# Designing a minibinder for molybdopterin synthase

Our target is the catalytic subunit of bacterial molybdopterin synthase.

Target sequence: MIAITDQPIDHARLTDRVRSTRAGAVCTFLGTTREVTGDRRTDHLDYEAYAGMAEKTLGDLEAEARERWALVDVAIEHRVGRVELGEISVVVAVSAPHRKQAFEACQWLMDTIKEVVPIWKKETWADGSEEWVHPGLDPTPDPPRVDRPTARPAGGVASGRRSGRLEG

Starting binder sequence: MKEIPKSDFFVKKGIPYLRYDGEVYQAVGAEEKKDPELGLIYVFSFETKEGIKLVRYDVDSDRVFLLN

This is the structural model for those sequences.
Amino acid sequence: MIAITDQPIDHARLTDRVRSTRAGAVCTFLGTTREVTGDRRTDHLDYEAYAGMAEKTLGDLEAEARERWALVDVAIEHRVGRVELGEISVVVAVSAPHRKQAFEACQWLMDTIKEVVPIWKKETWADGSEEWVHPGLDPTPDPPRVDRPTARPAGGVASGRRSGRLEG
Amino acid sequence: MKEIPKSDFFVKKGIPYLRYDGEVYQAVGAEEKKDPELGLIYVFSFETKEGIKLVRYDVDSDRVFLLN
């Protein structure tokens, strides 16, 4: 089960959905919003996505994970829109015959989602300033942002220009 | 219009990029469309040294095209 939602994520439901008599292990990861990032206090996050492309990519990752680890079931849900402190932005639930496959697949899925799925965030700090968080960005000021089909270009959706290469 | 390798159109940390003529450009715009024949597509805009390049991604076929 793959979903992009603008509603709070019920992680217990995803966890229960992947349970099976064929699975001896369930691993559930919750991505949550911390109150402090570096030395700054976070007020909230806003997530945006190319939803159709994101759902396609998430489906491909599920299929790859099922092949690599012989999983029983997978459920992934990512939130878009406003996310408050302590709220869940993403849930990855995996069931497998044994714990090793569940842990490894869950970790790989979450790491890979952060890298290749077209979902990004805007961070709003306690002082009211805003910035789009792109971990691979040059610390110098960023170029123009990436547009979304149904929303205005969000600040920091995509840094406009970067010198140097992307991806290793 | 020309099909390009998927290795030249990639997402890194949520952001689409285009490798074009030895350089890498970050997407500056996108439009989602539902095409009767192709299905769901995205058209991304990139500001290159040669001007704006438009790249079409066909979601269902997972194929990428440089439109200009």

Every structure and every change in binding here comes from computation, and none has been measured.

## Around the target's Tyr50 and Met53

We begin with three changes to the binder: phenylalanine 10 to isoleucine, glutamate 32 to histidine and phenylalanine 44 to valine. Predicted affinity is far lower than for the starting design, our reference. Of the three original residues, only Phe44, on strand 5, makes steady contact, lying against target Tyr50 and Met53. Losing that ring is the likeliest cause, but the variant has no reliable pose to inspect.

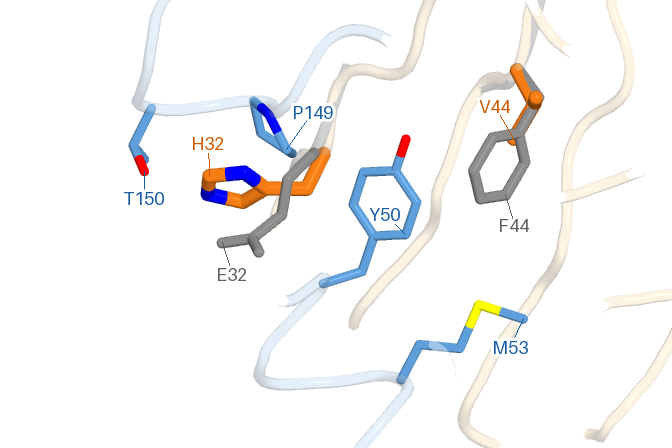
Glutamate 32 to histidine and phenylalanine 44 to valine on the reference pose, with old side chains gray, new ones orange, and target Tyr50, Met53, Pro149 and Thr150 blue. Dashes in these pictures mark polar contacts in a single prediction; the text goes by what most predictions agree on, which may be fewer bonds.

Step two changes glutamine 26 to histidine, phenylalanine 44 to aspartate and valine 59 to glutamine. The calculation strongly disfavors this set and cannot place it with confidence. In the reference, Gln26 has no steady partner and Val59 leans on target Lys56. Aspartate at 44 would bring a charge to a hydrophobic contact, which is probably costly.

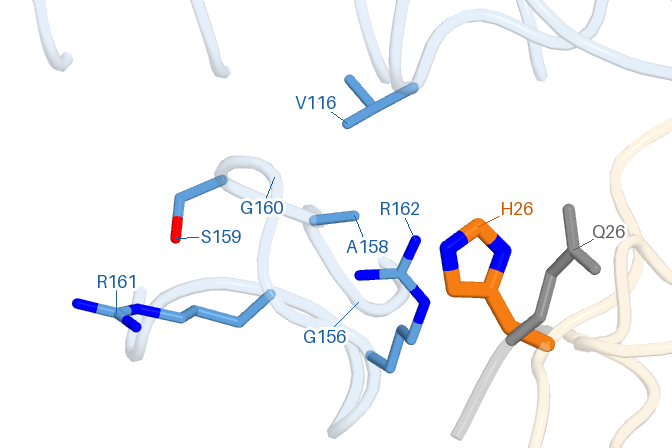
Glutamine 26 to histidine, with target Val116, Ala158, Arg161 and Arg162.

Next comes a single change on strand 5, tyrosine 42 to leucine, and it gives a poorer predicted binder. The tyrosine touches target Tyr50 and Met53 and hydrogen bonds to the backbone of target Gly52. Leucine keeps only the Tyr50 contact, the pose shifts, and binder Lys13 leaves target Gly136. Being hydrophobic seems insufficient here: leucine has neither the reach nor the hydroxyl.

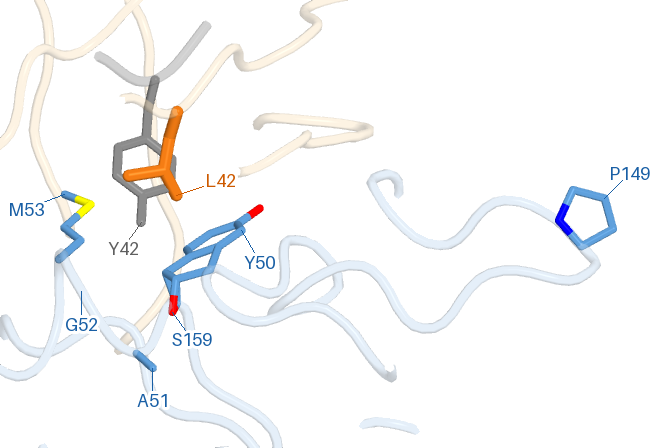
Tyrosine 42 to leucine, with target Tyr50, Ala51, Gly52 and Met53.

Step four combines lysine 12 to tyrosine, isoleucine 15 to valine and tyrosine 42 to alanine. It is expected to reduce affinity sharply, and no dependable pose emerges. In the reference, Lys12 only grazes target Glu115, while Ile15 rests on target His134. Valine shortens that side chain, and alanine removes the ring and hydroxyl at 42. Both losses could contribute.

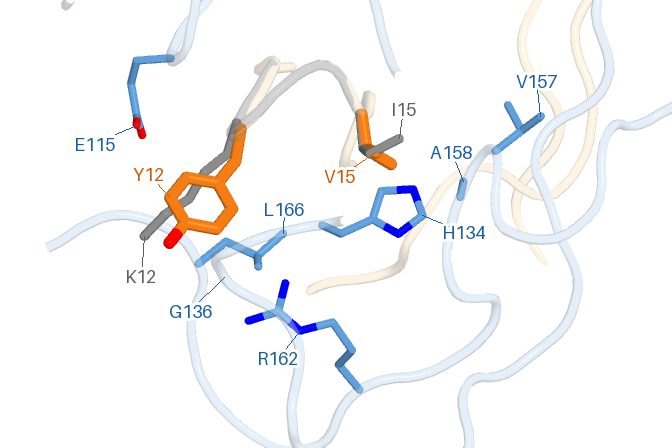
Lysine 12 to tyrosine and isoleucine 15 to valine on the reference pose, with target Glu115, His134 and Gly136.

## Along the target's C-terminal stretch

Step five changes isoleucine 15 to leucine, valine 28 to phenylalanine and glycine 29 to phenylalanine. This is a better predicted binder, and it becomes the reference. In a shifted pose, residue 15 trades target His134 for Pro143. On strand 4, Phe28 remains marginal, but Phe29 meets target Asp147, where glycine had no steady contact. Binder Ala30 gains a backbone hydrogen bond to target Arg145, and binder Glu32 a salt bridge to target Arg148. Engaging this strand plausibly helps, though no single change can take the credit.

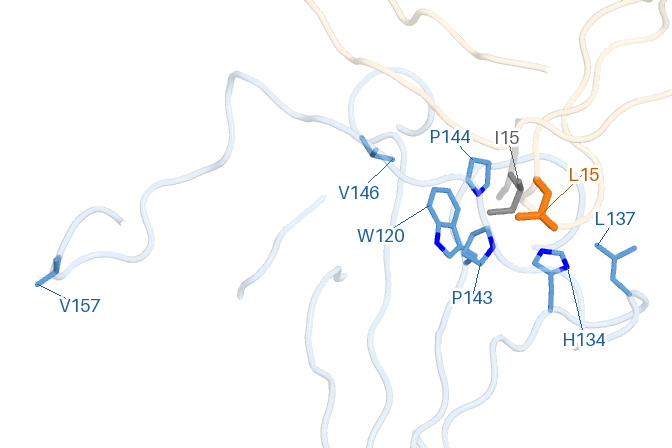
Isoleucine 15 to leucine, with target Trp120, His134 and Pro143.

From there we try phenylalanine 9 to valine, glutamine 26 to tryptophan and valine 59 to asparagine. The combination is predicted to destabilize the complex greatly. Residue 26 swaps a hydrogen bond to target Asp142 for contacts with Pro141, Ser163 and Gly164. Residue 59 leaves target Lys56 to hydrogen bond with the backbone of Gly52 and Met53. However, residue 9 loses target Met53, and binder Phe29 and Leu40 lose contacts as the pose moves. The new interactions apparently cannot repay the lost packing.

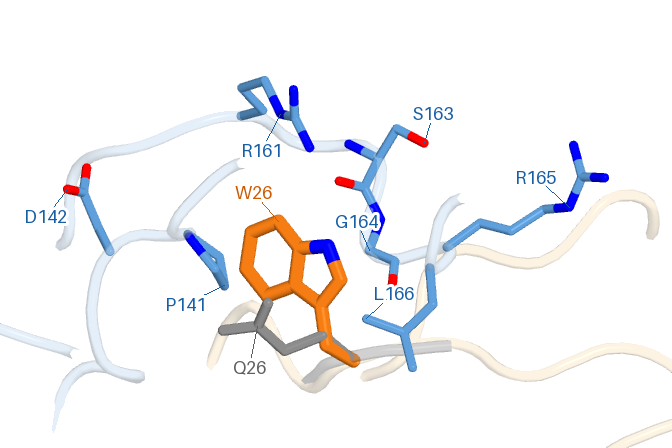
Glutamine 26 to tryptophan in the new pose, with target Pro141, Asp142, Ser163 and Gly164.

Step seven brings proline 16 to alanine, alanine 27 to glycine and glutamate 32 to arginine. Predicted affinity is much lower, with no trustworthy pose. The reference's Pro16 sits against target Tyr50 and Pro144, and its Ala27 brushes Pro144. Smaller residues would offer less surface, while arginine at 32 would face target Arg148 with a like charge.

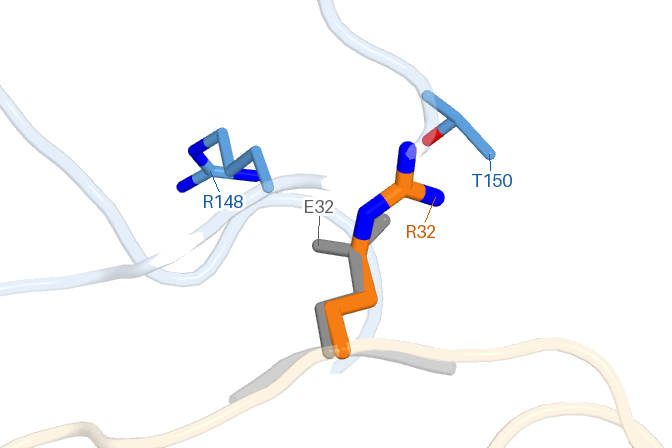
Glutamate 32 to arginine on the reference pose, with target Arg148 and Thr150.

Now take isoleucine 52 to valine, on strand 6. Predicted affinity is about the same, so we keep the reference. The pose shifts, but neither side chain steadily touches the target, which may be why losing a methyl group matters little.

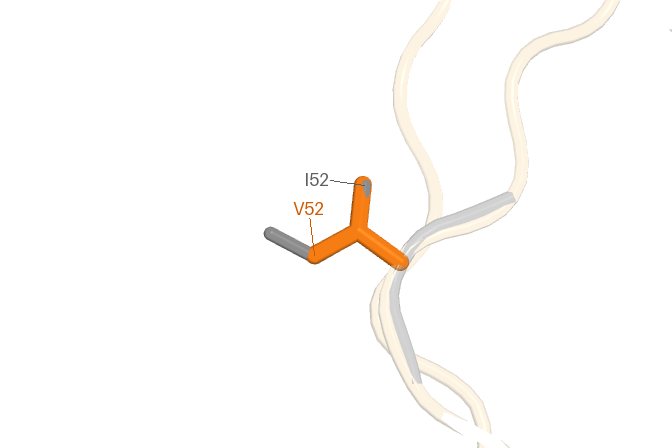
Isoleucine 52 to valine in the new pose, with no target residue near enough to draw.

Step nine changes serine 45 to aspartate, on strand 5. The calculation has no real preference, and the reference stands. Neither residue has a steady target partner. Elsewhere, binder Phe29 loses target Asp147 and binder Glu32 loses its salt bridge to target Arg148, suggesting that these two contacts are dispensable.

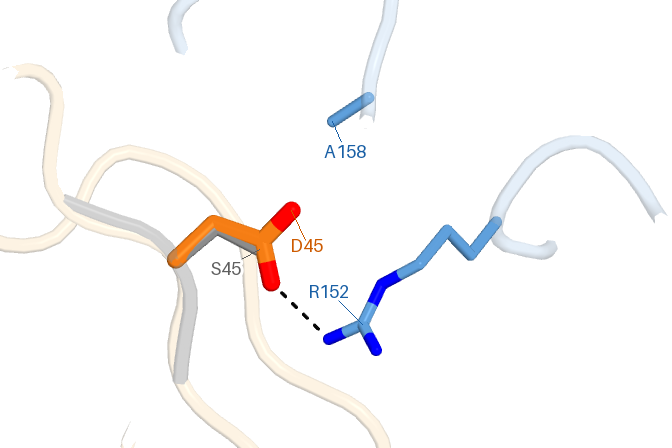
Serine 45 to aspartate in the new pose, with target Arg152 and Ala158.

Step ten joins glycine 14 to isoleucine, alanine 30 to isoleucine and phenylalanine 44 to methionine. The result is a far poorer predicted binder whose placement is uncertain. The reference's loop residue Gly14 skims target residues from Lys114 to Trp120, so isoleucine may not fit. Its Ala30 and Phe44 both touch target Tyr50, and enlarging one while removing the other's ring could spoil that patch.

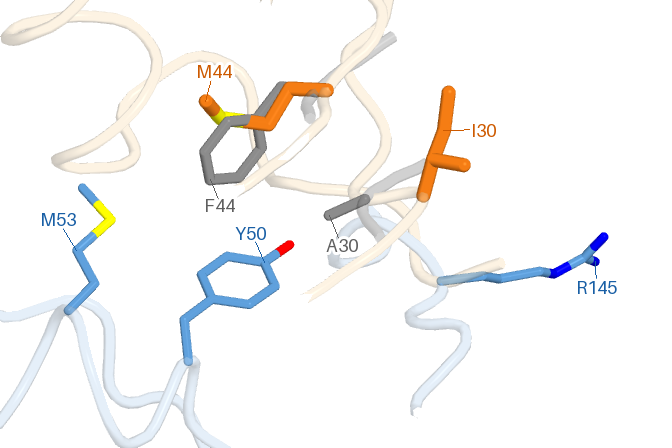
Alanine 30 to isoleucine and phenylalanine 44 to methionine on the reference pose, with target Tyr50, Met53 and Arg145.

Step eleven changes three neighbors: phenylalanine 28 to leucine, phenylalanine 29 to valine and alanine 30 to leucine. It is expected to reduce affinity substantially. The pose moves, and target Asp147 meets Leu28 instead of residue 29. Leu30 still touches target Tyr50 but lacks alanine's backbone hydrogen bonds to target Arg145 and Asp147. Binder Val11 loses target Pro118, and Glu32 its salt bridge. A new salt bridge from binder Asp62 to target Lys56 seems too little compensation.

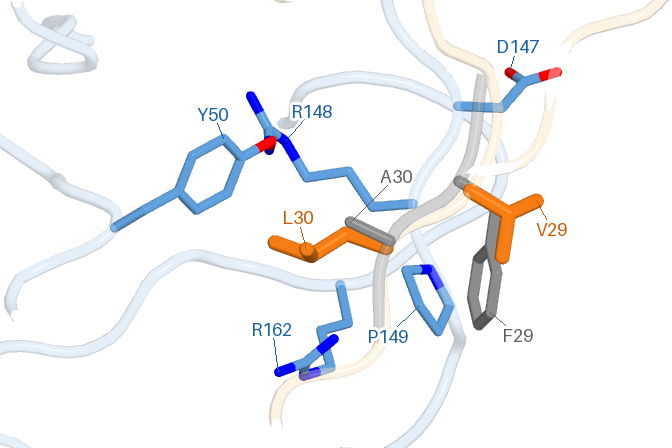
Alanine 30 to leucine and phenylalanine 29 to valine in the new pose, with target Tyr50, Asp147 and Arg148.

## The target's Glu115 to Pro118 segment and other contact sites

Step twelve is valine 11 to glycine, on strand 1. The calculation disfavors it heavily and finds no convincing pose. Valine nestles against target Val116 and Pro118, both nonpolar, and its branched shape suits a strand. Glycine probably costs both that packing and some local rigidity.

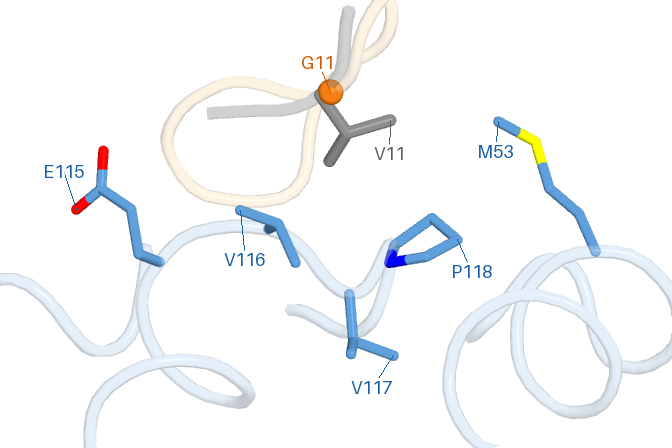
Valine 11 to glycine, with target Val116, Val117 and Pro118.

Then we have proline 16 to threonine, phenylalanine 28 to isoleucine and glutamate 31 to asparagine. Together they are predicted to destabilize the complex severely, leaving its geometry unresolved. Binder Phe28 and Glu31 hardly reach the target in the reference. Suspicion therefore falls on losing Pro16 against target Tyr50 and Pro144, although this step does not isolate it.

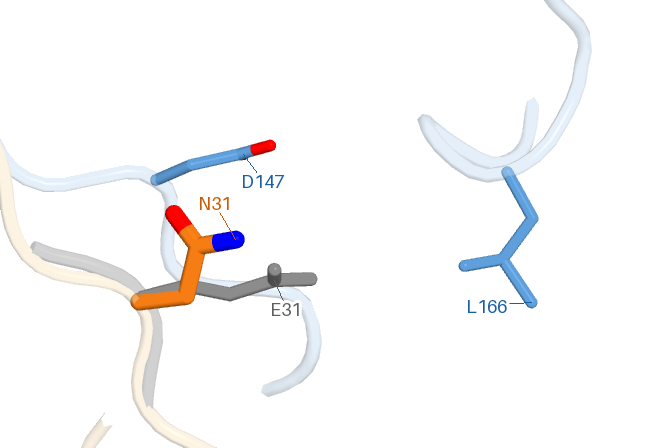
Glutamate 31 to asparagine on the reference pose, with target Asp147 and Leu166.

Step fourteen changes glutamine 26 to isoleucine, glutamate 32 to lysine and tyrosine 42 to arginine. Predicted affinity is far lower, and the pose is unreliable. Isoleucine cannot reproduce glutamine's hydrogen bond to target Asp142, and lysine reverses the charge facing target Arg148. Arginine replaces the ring against target Tyr50 and Met53 with a flexible, charged chain. Any of these could hurt.

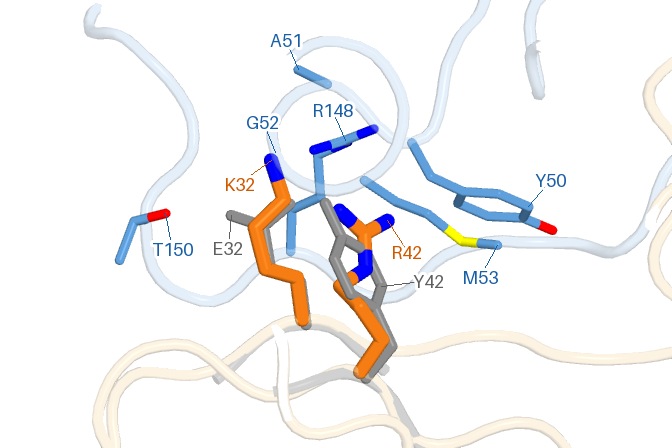
Tyrosine 42 to arginine and glutamate 32 to lysine on the reference pose, with target Tyr50, Gly52, Met53 and Arg148.

Step fifteen changes lysine 13 to tyrosine, alanine 30 to valine and isoleucine 52 to valine. This set is expected to enhance affinity, and all three enter the reference. Loop residue 13 keeps its backbone hydrogen bond to target Glu115 and now lies against Glu115 and Pro135. Its salt bridge to Glu115 passes to binder Lys12. In the shifted pose, binder Val11 gains target Val117, and binder Leu15 gains target Pro149.

These gains apparently outweigh the loss of residue 30's contacts and of the links from binder Phe29 and Glu32 to target Asp147 and Arg148. Val52 still has no steady partner and was neutral alone, which points to the other two changes without separating them.

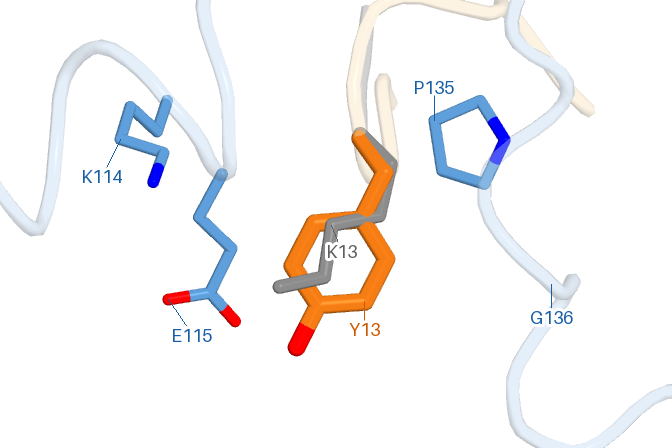
Lysine 13 to tyrosine in the new pose, with target Lys114, Glu115, Pro135 and Gly136.

## The binder's central strands

Step sixteen is phenylalanine 44 to isoleucine, and it makes a much poorer predicted binder. Where the ring spans target Tyr50 and Met53, isoleucine scarcely reaches Met53. The pose shifts, binder Val30 replaces Phe29 against target Tyr50, and the contacts just gained by Val11 and Leu15 vanish. This isolated change suggests that the flat ring itself matters, consistent with the earlier valine, aspartate and methionine variants.

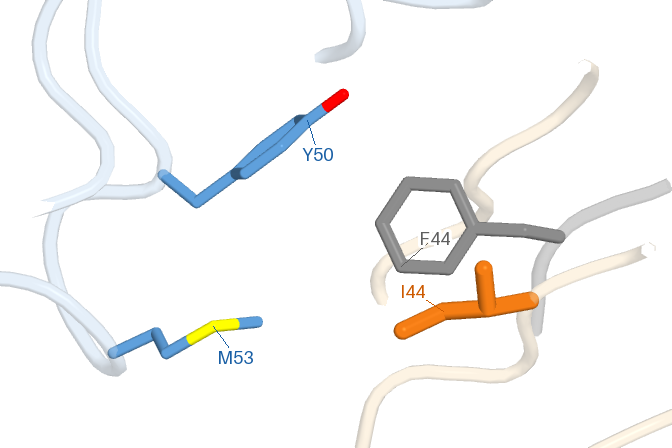
Phenylalanine 44 to isoleucine, with target Tyr50 and Met53.

Step seventeen combines glutamine 26 to tryptophan, valine 30 to glutamine and tyrosine 42 to leucine. It is disfavored by the calculation. From positions that lacked steady contacts, Trp26 reaches target Pro149 and Gln30 grazes target Arg162. But Leu42 keeps only target Met53, losing Tyr50 and the Gly52 hydrogen bond, and binder Val11, Phe44 and Asp62 each shed a contact. Given step three, leucine is a likely contributor.

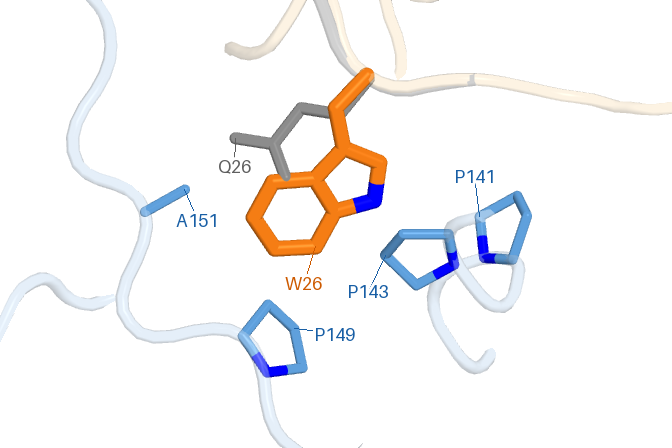
Glutamine 26 to tryptophan in the new pose, with target Pro141, Pro143, Pro149 and Ala151.

Step eighteen is phenylalanine 28 to tyrosine. It is predicted to stabilize the complex, and we carry it forward. Phenylalanine only brushes target Thr150, whereas tyrosine lies along target Thr150, Ala151, Arg152 and Pro153. With the shift in pose, binder Lys12 meets target Leu137, binder Tyr13 meets target Pro139, and binder Gln26 hydrogen bonds to the backbone of target Pro149. The added hydroxyl has no evident hydrogen bond partner, so the contacts do not explain why it prompts this rearrangement.

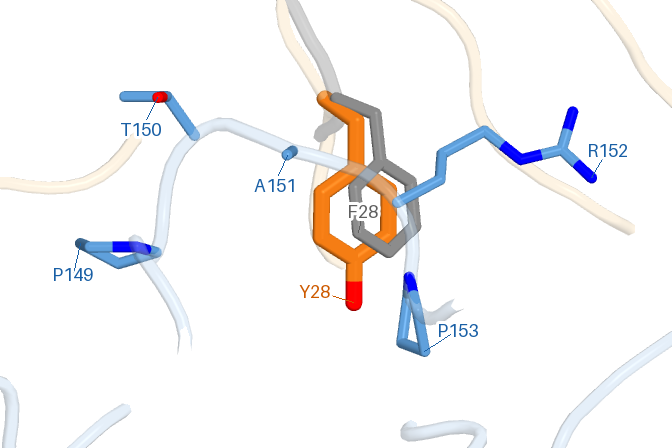
Phenylalanine 28 to tyrosine in the new pose, with target Pro149 through Pro153.

## The interface as a whole

That design is the best overall and a far better predicted binder than the start. It carries Tyr13, Leu15, Tyr28, Phe29, Val30 and Val52.

Final binder sequence: MKEIPKSDFFVKYGLPYLRYDGEVYQAYFVEEKKDPELGLIYVFSFETKEGVKLVRYDVDSDRVFLLN

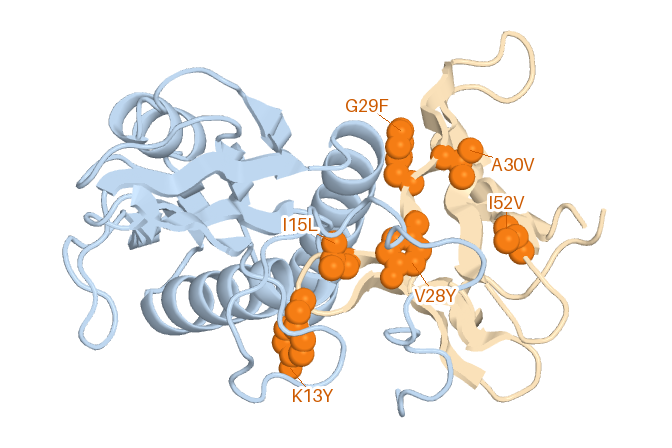
The final complex, with the target pale blue, the binder pale orange and side chains that differ from the start as orange spheres.

So what does this target want? The predictions favor aromatic rings around its Tyr50 and Met53, above all binder Phe44 and Tyr42, the latter also hydrogen bonding to the target backbone. Binder Phe9, Pro16, Phe29 and Tyr57 complete that patch, though none is tested alone. The predictions also favor a compact hydrophobic side chain, valine, at binder position 11 against target Val116 to Pro118. Nearby, binder Lys12 and Tyr13 hold target Glu115 by charge and backbone pairing, while binder Leu15 covers target Trp120, His134 and Pro149.

Along target Thr150 to Pro153, tyrosine is favored over phenylalanine at binder position 28, although contacts with this end of the target vary between poses and deserve caution. To keep predicted affinity high, avoid trading the rings at 42 and 44 for aliphatic or charged side chains, stripping position 11 to glycine, or buying peripheral contacts at the cost of the central packing.